Fitting a nanobody to a VRR-NUC domain

How does a binder cover greasy side chains without stranding the charges and backbone groups beside them? That is the problem posed by this site on a VRR-NUC domain-containing protein from Oxalobacteraceae, where a hydrophobic strand lies next to an acidic helix and a loop bearing a phenylalanine.

Target sequence: MKRHDCMPPPKEHEIQATFIYWVRLAEKTDWRLRLLFAVPNAGKRTRAEAAWMLAEGLRAGVPDIMLPFPSGPFVGLAIEFKRPGETTSEKQDDYITLLVDAGWLVVICTDSEAAVRTVQDYLRQEK

Starting nanobody: QVQLQESGGGLVQAGGSLRLSCAASGSTSSIKLMGWYRQAPGKEREFVAGITSGGRTYYADSVKGRFTISRDNDTVYLQMNSLKPEDTAVYYCAASSQYYAWNAEYMDYWGQGTQVTVSS

Predicted complex (target, then binder):
């Protein structure tokens, strides 16, 4: 058994952080990646902080990663990170449906390597 | 891995109805999108109707009001009413387990196809 097979699975934000590290390096040579941003969907908050963020427009169910750059038949790419075996919530499903209606590609990724491949494949599409 | 099995195709007179079925088996809990595509001779495969795992439905403009997609567990149905000769095609069931997009290139699994022929 390989040593890597015994490692605990990474938490969702660790997967996302690893992916973002790649983005920060890759955007130095591909300016389109400088449009990519994370949505602050997770994290501990006081009741006051949560109420304030909602009042300022935070919306439940939005994917973790947005890339508002058109490629191929899509107007943008969104990525939702999930740990293996986890499913999307009803609020996530509702919002993802609106994105699809608006012309977005939405992808579920369970590891950072899948997310990197998703972005690379997305950006290779012809207009 | 998912397998898709279509049934219900056939020959029908214009104005008639048919109901297509697509049964999914295998790793069906991973399916995000299921839908129907069609390909007429000499034409490119086109989207007809789709349904998400959450139950939201989508239709091509050419079939809105005439076709209804529905799902019962792992089986998806396409009720086709007021059929026209232009609806003649091979109809394919398709599913995606990773991508939320109705473009055919993002469908992971395809059925074998069932012929629908609408005579005038």

Nothing here is measured in a lab: structures and outcomes alike are computed. Numbering is sequential along each chain and follows no antibody scheme. Each candidate mutates the reference, meaning the best nanobody so far, and is compared with it.

What happens on mutating asparagine 103 to tryptophan? This CDR3 residue rests against the target's loop residue Phe74.

Result: The candidate underperforms in silico, with no reliable placement on the target. The indole may be too bulky here.

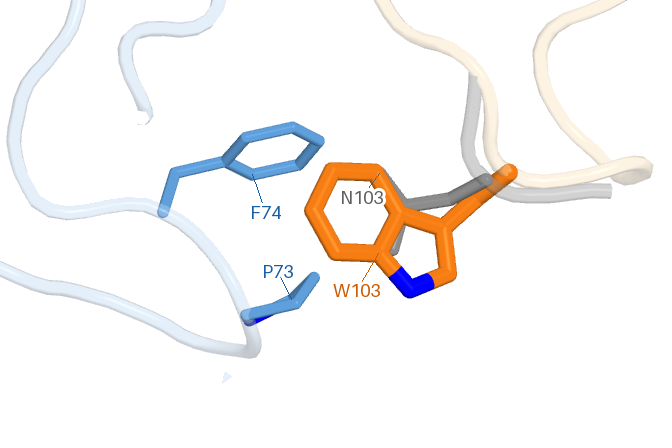
Asparagine 103 to tryptophan near target Pro73 and Phe74, with the old side chain gray, the new one orange and target residues blue. Throughout, dashed lines are the polar contacts of just the one model drawn; the text goes by what most predictions agree on, which may be fewer bonds.

What about arginine 56 to glutamate, in CDR2? The arginine lies on the target's helix, touching Thr97 and forming a salt bridge with Asp101.

Result: The mutation is expected to hurt. The complex becomes uncertain, plausibly because glutamate repels the acidic helix.

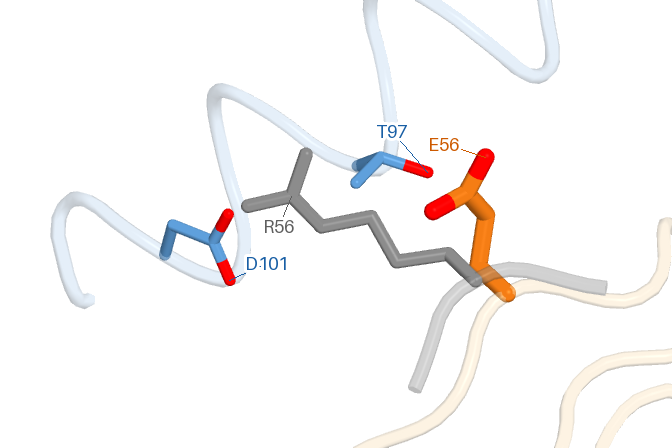
Arginine 56 to glutamate, beside target Thr97 and Asp101.

How do tyrosine 58 to tryptophan, tyrosine 100 to lysine and asparagine 103 to threonine fare together? Tyr58 hydrogen bonds to target Asp101, and Asn103 touches target Phe74. Tyr100 nestles against target Ile96, Val106 and Ile108, pairing backbones with Val106.

Result: The trio underperforms in silico and yields no dependable pose. A charge among hydrophobic residues is one suspect, though no mutation is isolated.

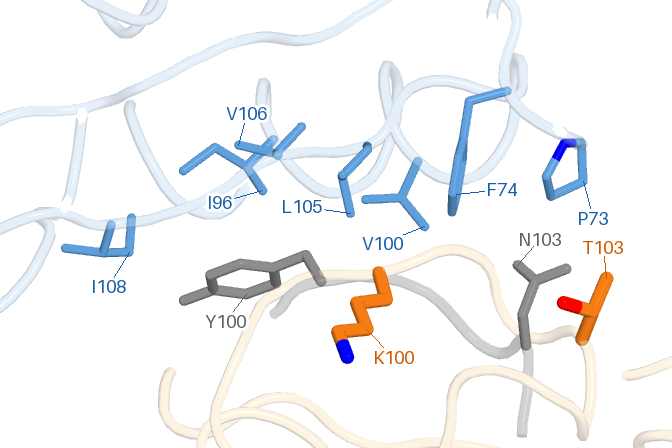
Tyrosine 100 to lysine and asparagine 103 to threonine, with target Phe74, Ile96, Val106 and Ile108.

What if CDR2 changes arginine 56 to lysine and tyrosine 58 to lysine? Both old residues engage target Asp101, and the arginine also touches target Thr97.

Result: This candidate outperforms the start in silico and becomes the reference. Lys56 still touches target Thr97, while Lys58 takes over the salt bridge. Extra positive charge probably suits the helix.

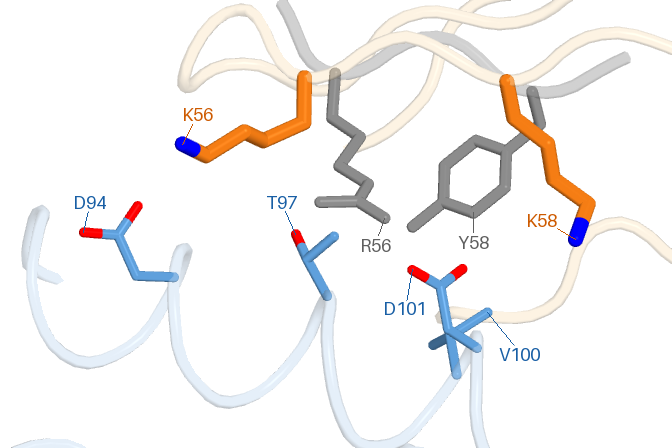
Arginine 56 to lysine and tyrosine 58 to lysine, facing target Asp94, Thr97 and Asp101.

What comes of glutamine 98 to leucine with tyrosine 106 to aspartate, both in CDR3? Gln98 touches target Val107 and pairs backbones with target Ile108. Tyr106 leans on target Phe74 and Leu105 and hydrogen bonds to target Gln125.

Result: The pair is expected to hurt greatly, and the binding mode is unresolved. A carboxylate may be costly beside nonpolar residues, but either mutation could be responsible.

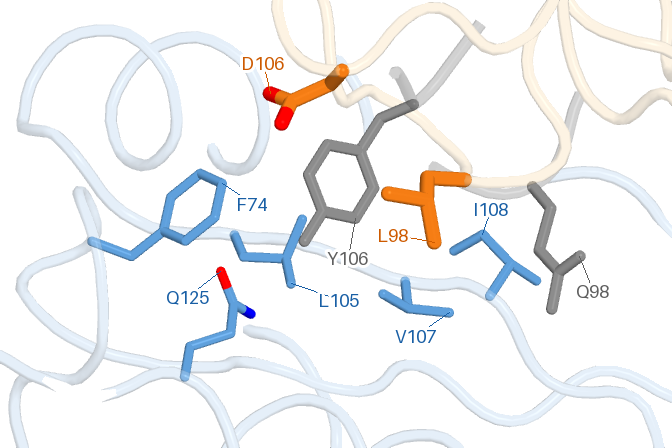
Glutamine 98 to leucine and tyrosine 106 to aspartate, with target Phe74, Val107, Ile108 and Gln125.

And lysine 32 to tyrosine with tyrosine 106 to leucine? Lys32, in CDR1, hydrogen bonds to target Thr88, while Tyr106 meets target Phe74, Leu105 and Gln125.

Result: The candidate underperforms badly in silico. No trustworthy complex emerges, and the two effects cannot be separated.

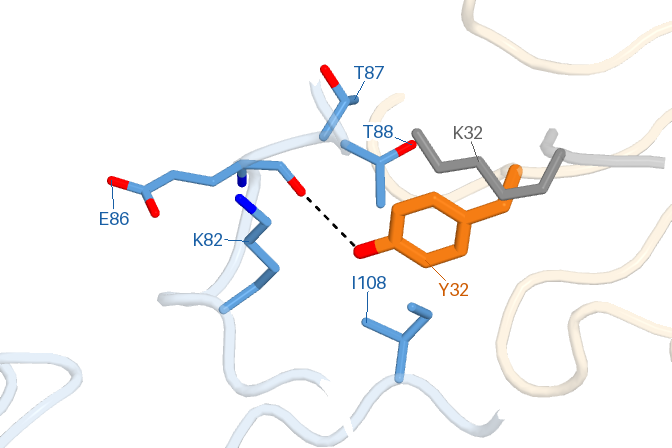
Lysine 32 to tyrosine, near target Glu86, Thr88 and Ile108.

What does asparagine 103 to aspartate do, where the amide touches target Phe74?

Result: It is expected to hurt, leaving the pose in doubt. The shape hardly changes, so the likely cause is the new charge or the lost hydrogen bond donor.

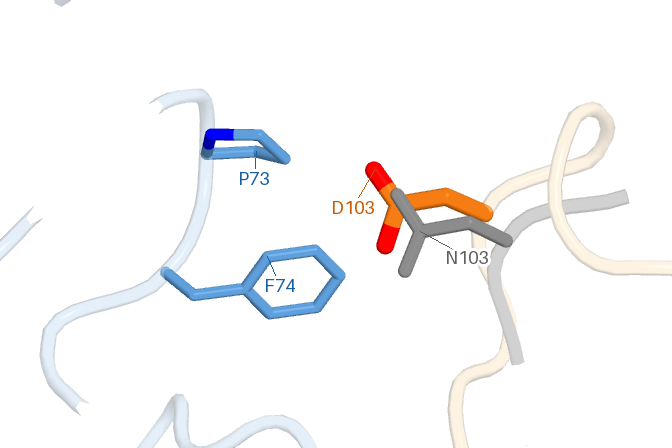
Asparagine 103 to aspartate, beside target Pro73 and Phe74.

How about tyrosine 106 to valine alone, replacing the side chain that reaches target Phe74, Leu105 and Gln125?

Result: The candidate roughly matches the reference in silico and is not kept. Valine retains only target Phe74, and binder Gln98 loses its backbone bond. New contacts may compensate: Lys56 bridges to target Asp94, and Tyr99 touches target Leu105.

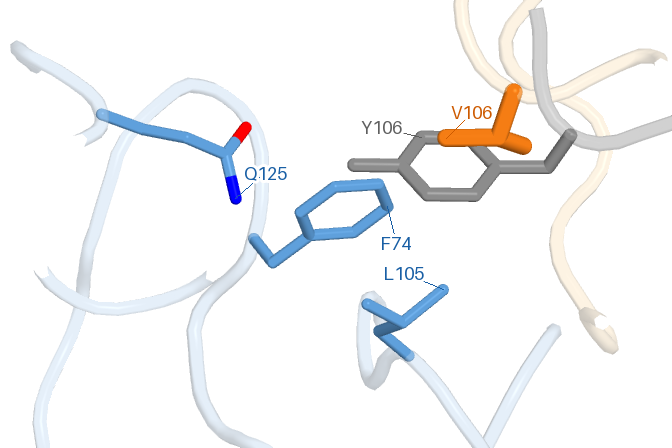
Tyrosine 106 to valine, with target Phe74, Leu105 and Gln125.

What follows from tyrosine 100 to phenylalanine? This removes the hydroxyl from the ring lying against target Ile96, Val106 and Ile108.

Result: The mutation is expected to help and is carried forward. Phe100 keeps those contacts and the backbone bond, while Lys32 and Lys56 gain salt bridges to target Asp93 and Asp101, respectively. A wholly nonpolar ring may settle more easily here.

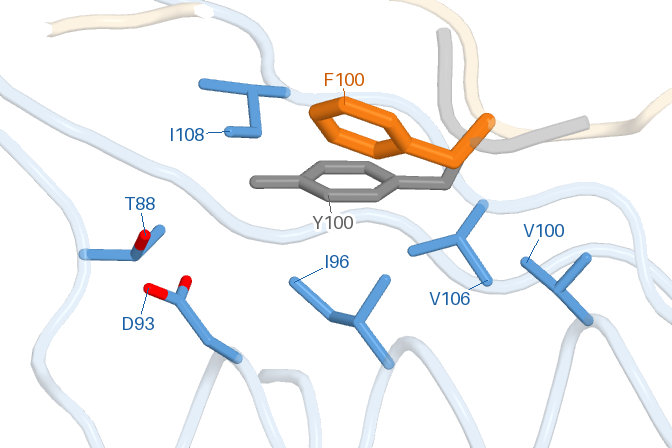
Tyrosine 100 to phenylalanine, among target Asp93, Ile96, Val106 and Ile108.

What of lysine 56 to serine, glutamine 98 to asparagine, alanine 101 to asparagine and asparagine 103 to glycine? Lys56 engages target Thr97 and Asp101, Gln98 bonds to the backbone of target Ile108, and the other two touch target Phe74.

Result: The set underperforms by a wide margin in silico, with no convincing pose. Losing a charge while disturbing the loop contacts could explain this, but the blame cannot be divided.

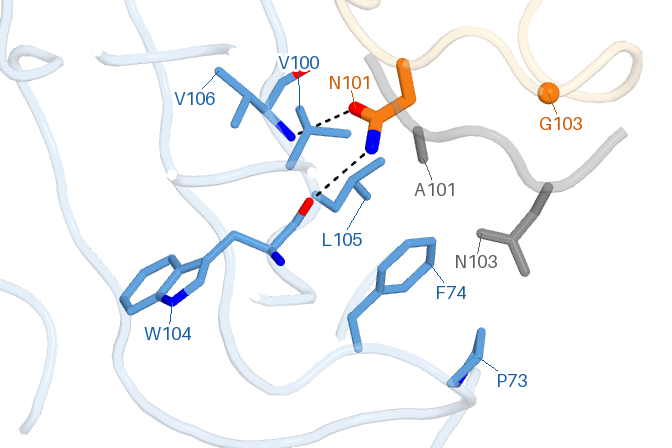
Alanine 101 to asparagine and asparagine 103 to glycine, near target Pro73, Phe74 and Trp104.

How does lysine 56 to tyrosine compare? The lysine touches target Thr97 and pairs its charge with target Asp101.

Result: It underperforms in silico. Tyr56 keeps both partners, but its salt bridge becomes a hydrogen bond. Lys58 picks up a bridge to target Asp101, and Lys32 loses its packing against target Asp93. The missing positive charge probably matters.

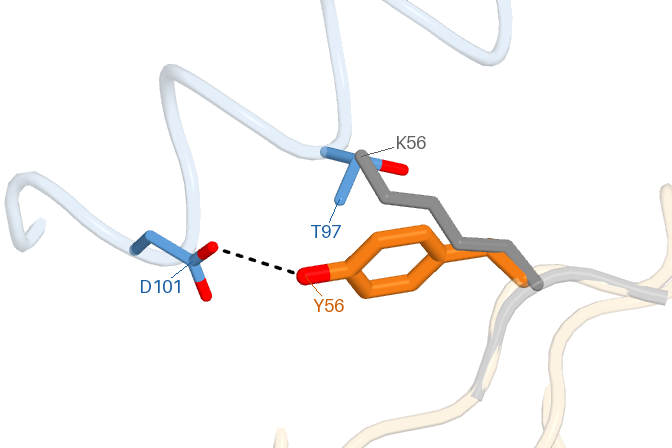
Lysine 56 to tyrosine by target Thr97 and Asp101, with the old binder laid onto the new pose.

What happens with serine 29 to threonine, threonine 52 to serine, lysine 56 to arginine and tyrosine 99 to valine? Ser29 has no consistent partner. Thr52 and Lys56 touch target Thr97, Lys56 also bridges to target Asp101, and Tyr99 lies on target Val107.

Result: The combination outperforms the reference in silico and replaces it. Ser52 and Val99 preserve their contacts, Arg56 keeps only the salt bridge, and Thr29 remains unengaged. The contacts do not explain the gain.

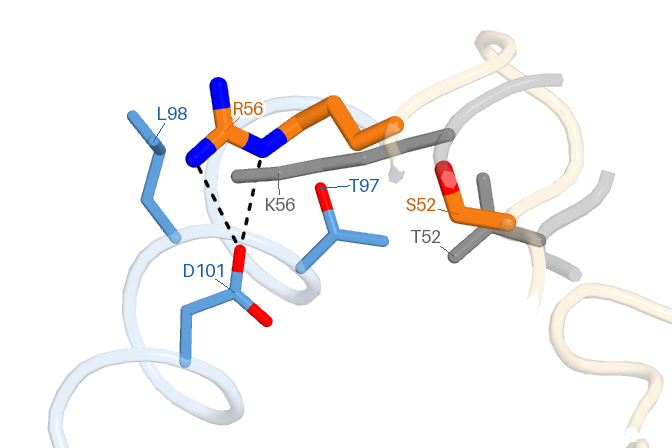
Lysine 56 to arginine and threonine 52 to serine, with target Thr97, Leu98 and Asp101.

How do threonine 28 to isoleucine, glutamine 98 to asparagine and aspartate 108 to serine play out? Of these binder residues, only Gln98 has a lasting contact, its backbone bond to target Ile108.

Result: Together they are expected to help, and all three join the reference. Asn98 keeps the bond and also presses against target Ile108, while the others still lack steady partners. The added packing or the removed negative charge may contribute.

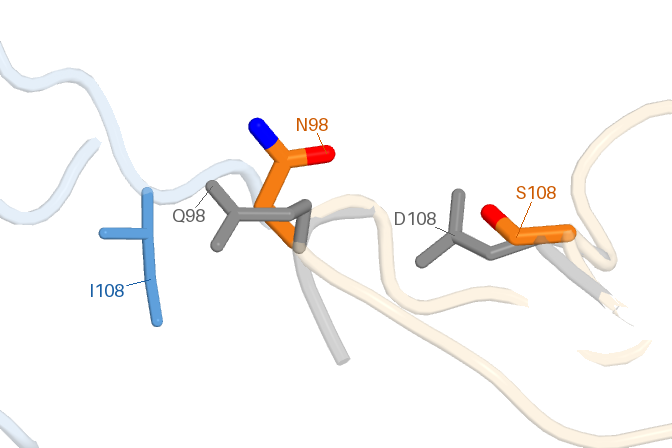
Glutamine 98 to asparagine and aspartate 108 to serine, shown with target Ile108.

What about leucine 33 to phenylalanine with arginine 56 to phenylalanine? Leu33, in CDR1, touches target Val100. Arg56 now touches target Leu98 and bridges to target Asp101.

Result: The pair underperforms in silico. Both rings reach target Thr97, Phe33 keeps target Val100, and Phe56 lies against target Asp101, leaving the salt bridge to Lys58. Binder Trp102 loses target Val100. Aromatic bulk may be a poor trade for charge.

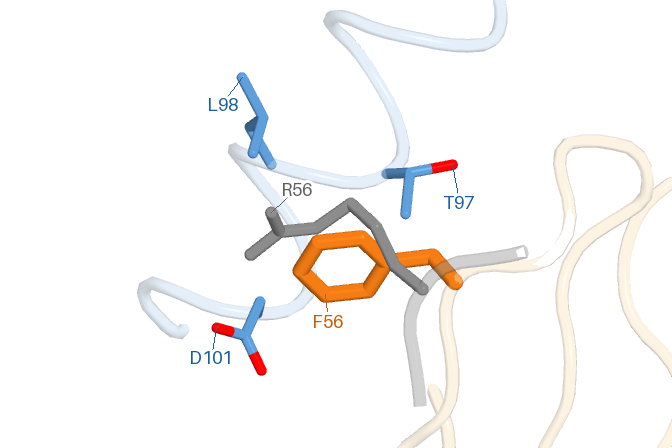
Arginine 56 to phenylalanine, beside target Thr97, Leu98 and Asp101.

What does lysine 32 to leucine change? The lysine lies against target Asp93 and forms a salt bridge with it.

Result: This mutation is expected to hurt severely. Leu32 touches target Ile108 instead, Ser52 loses target Thr97, and Arg56 leaves target Leu98 and Asp101 for Asp94. The lysine's bridge seems to help align the binder along the helix.

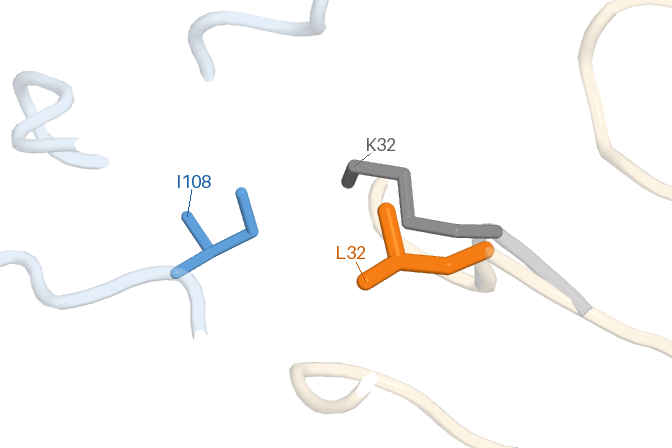
Lysine 32 to leucine near target Ile108, with the old binder laid onto the new pose.

What comes of phenylalanine 100 to tyrosine, tryptophan 102 to leucine and asparagine 103 to serine? Phe100 meets target Ile96, Val106 and Ile108, Trp102 covers target Val100, and Asn103 touches target Phe74.

Result: The candidate underperforms heavily in silico, and its placement is uncertain. The restored hydroxyl undoes an earlier gain, and the smaller side chains may add to the loss.

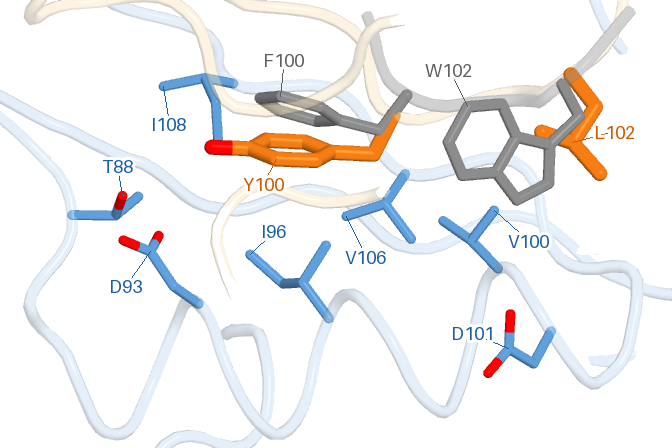
Phenylalanine 100 to tyrosine and tryptophan 102 to leucine, with target Ile96, Val100, Val106 and Ile108.

How do leucine 33 to lysine, phenylalanine 100 to isoleucine and alanine 101 to valine fare? Leu33 touches target Val100, Phe100 lies against target Ile96, Val106 and Ile108, and Ala101 meets target Phe74.

Result: They are expected to hurt greatly, and no credible pose appears. Disrupted hydrophobic packing is a likely cause, though each mutation's share is unknown.

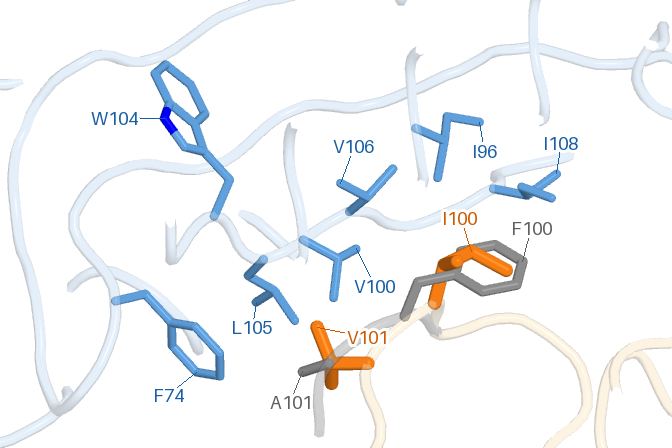
Phenylalanine 100 to isoleucine and alanine 101 to valine, with target Phe74, Ile96, Val106 and Ile108.

The best design overall far outperforms the start in silico and has a confidently predicted interface. It carries Ile28, Thr29, Ser52, Lys58, Asn98, Val99, Phe100 and Ser108, with position 56 back at arginine.

Final nanobody: QVQLQESGGGLVQAGGSLRLSCAASGSITSIKLMGWYRQAPGKEREFVAGISSGGRTKYADSVKGRFTISRDNDTVYLQMNSLKPEDTAVYYCAASSNVFAWNAEYMSYWGQGTQVTVSS

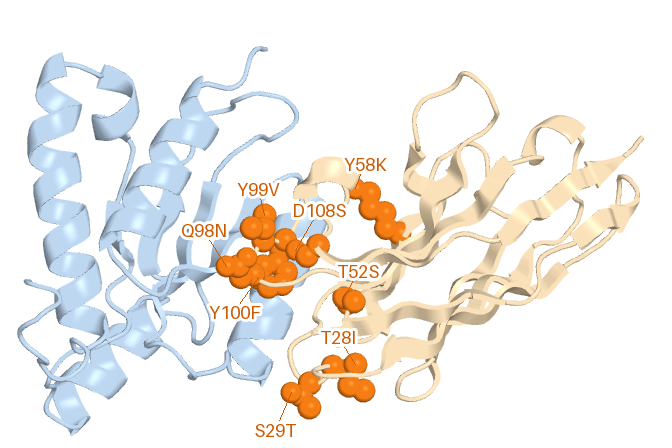
The final complex, with the target pale blue, the binder pale orange and side chains that differ from the start as orange spheres.

So what does this target want? The predictions favor a CDR3 that pairs its backbone with the target's strand through positions 98 and 100, with phenylalanine at 100 against target Ile96, Val106 and Ile108. In the best design, valine at 99 is enough to cover target Val107. Binder Ala101, Asn103 and Tyr106 gather around target Phe74, where 103 favors its compact, neutral amide and 106 tolerates valine.

Along the helix, the predictions favor positive charges: lysine at binder position 32 for target Asp93, and arginine or lysine at 56 for target Asp101. Binder Leu33 and Trp102 provide nonpolar cover for target Val100, and a small hydroxyl-bearing residue at 52 meets target Thr97.

The clearest things to avoid, each predicted from a single mutation, are trading the charge at 32 for a greasy side chain, glutamate or tyrosine at 56, and tryptophan or aspartate at 103.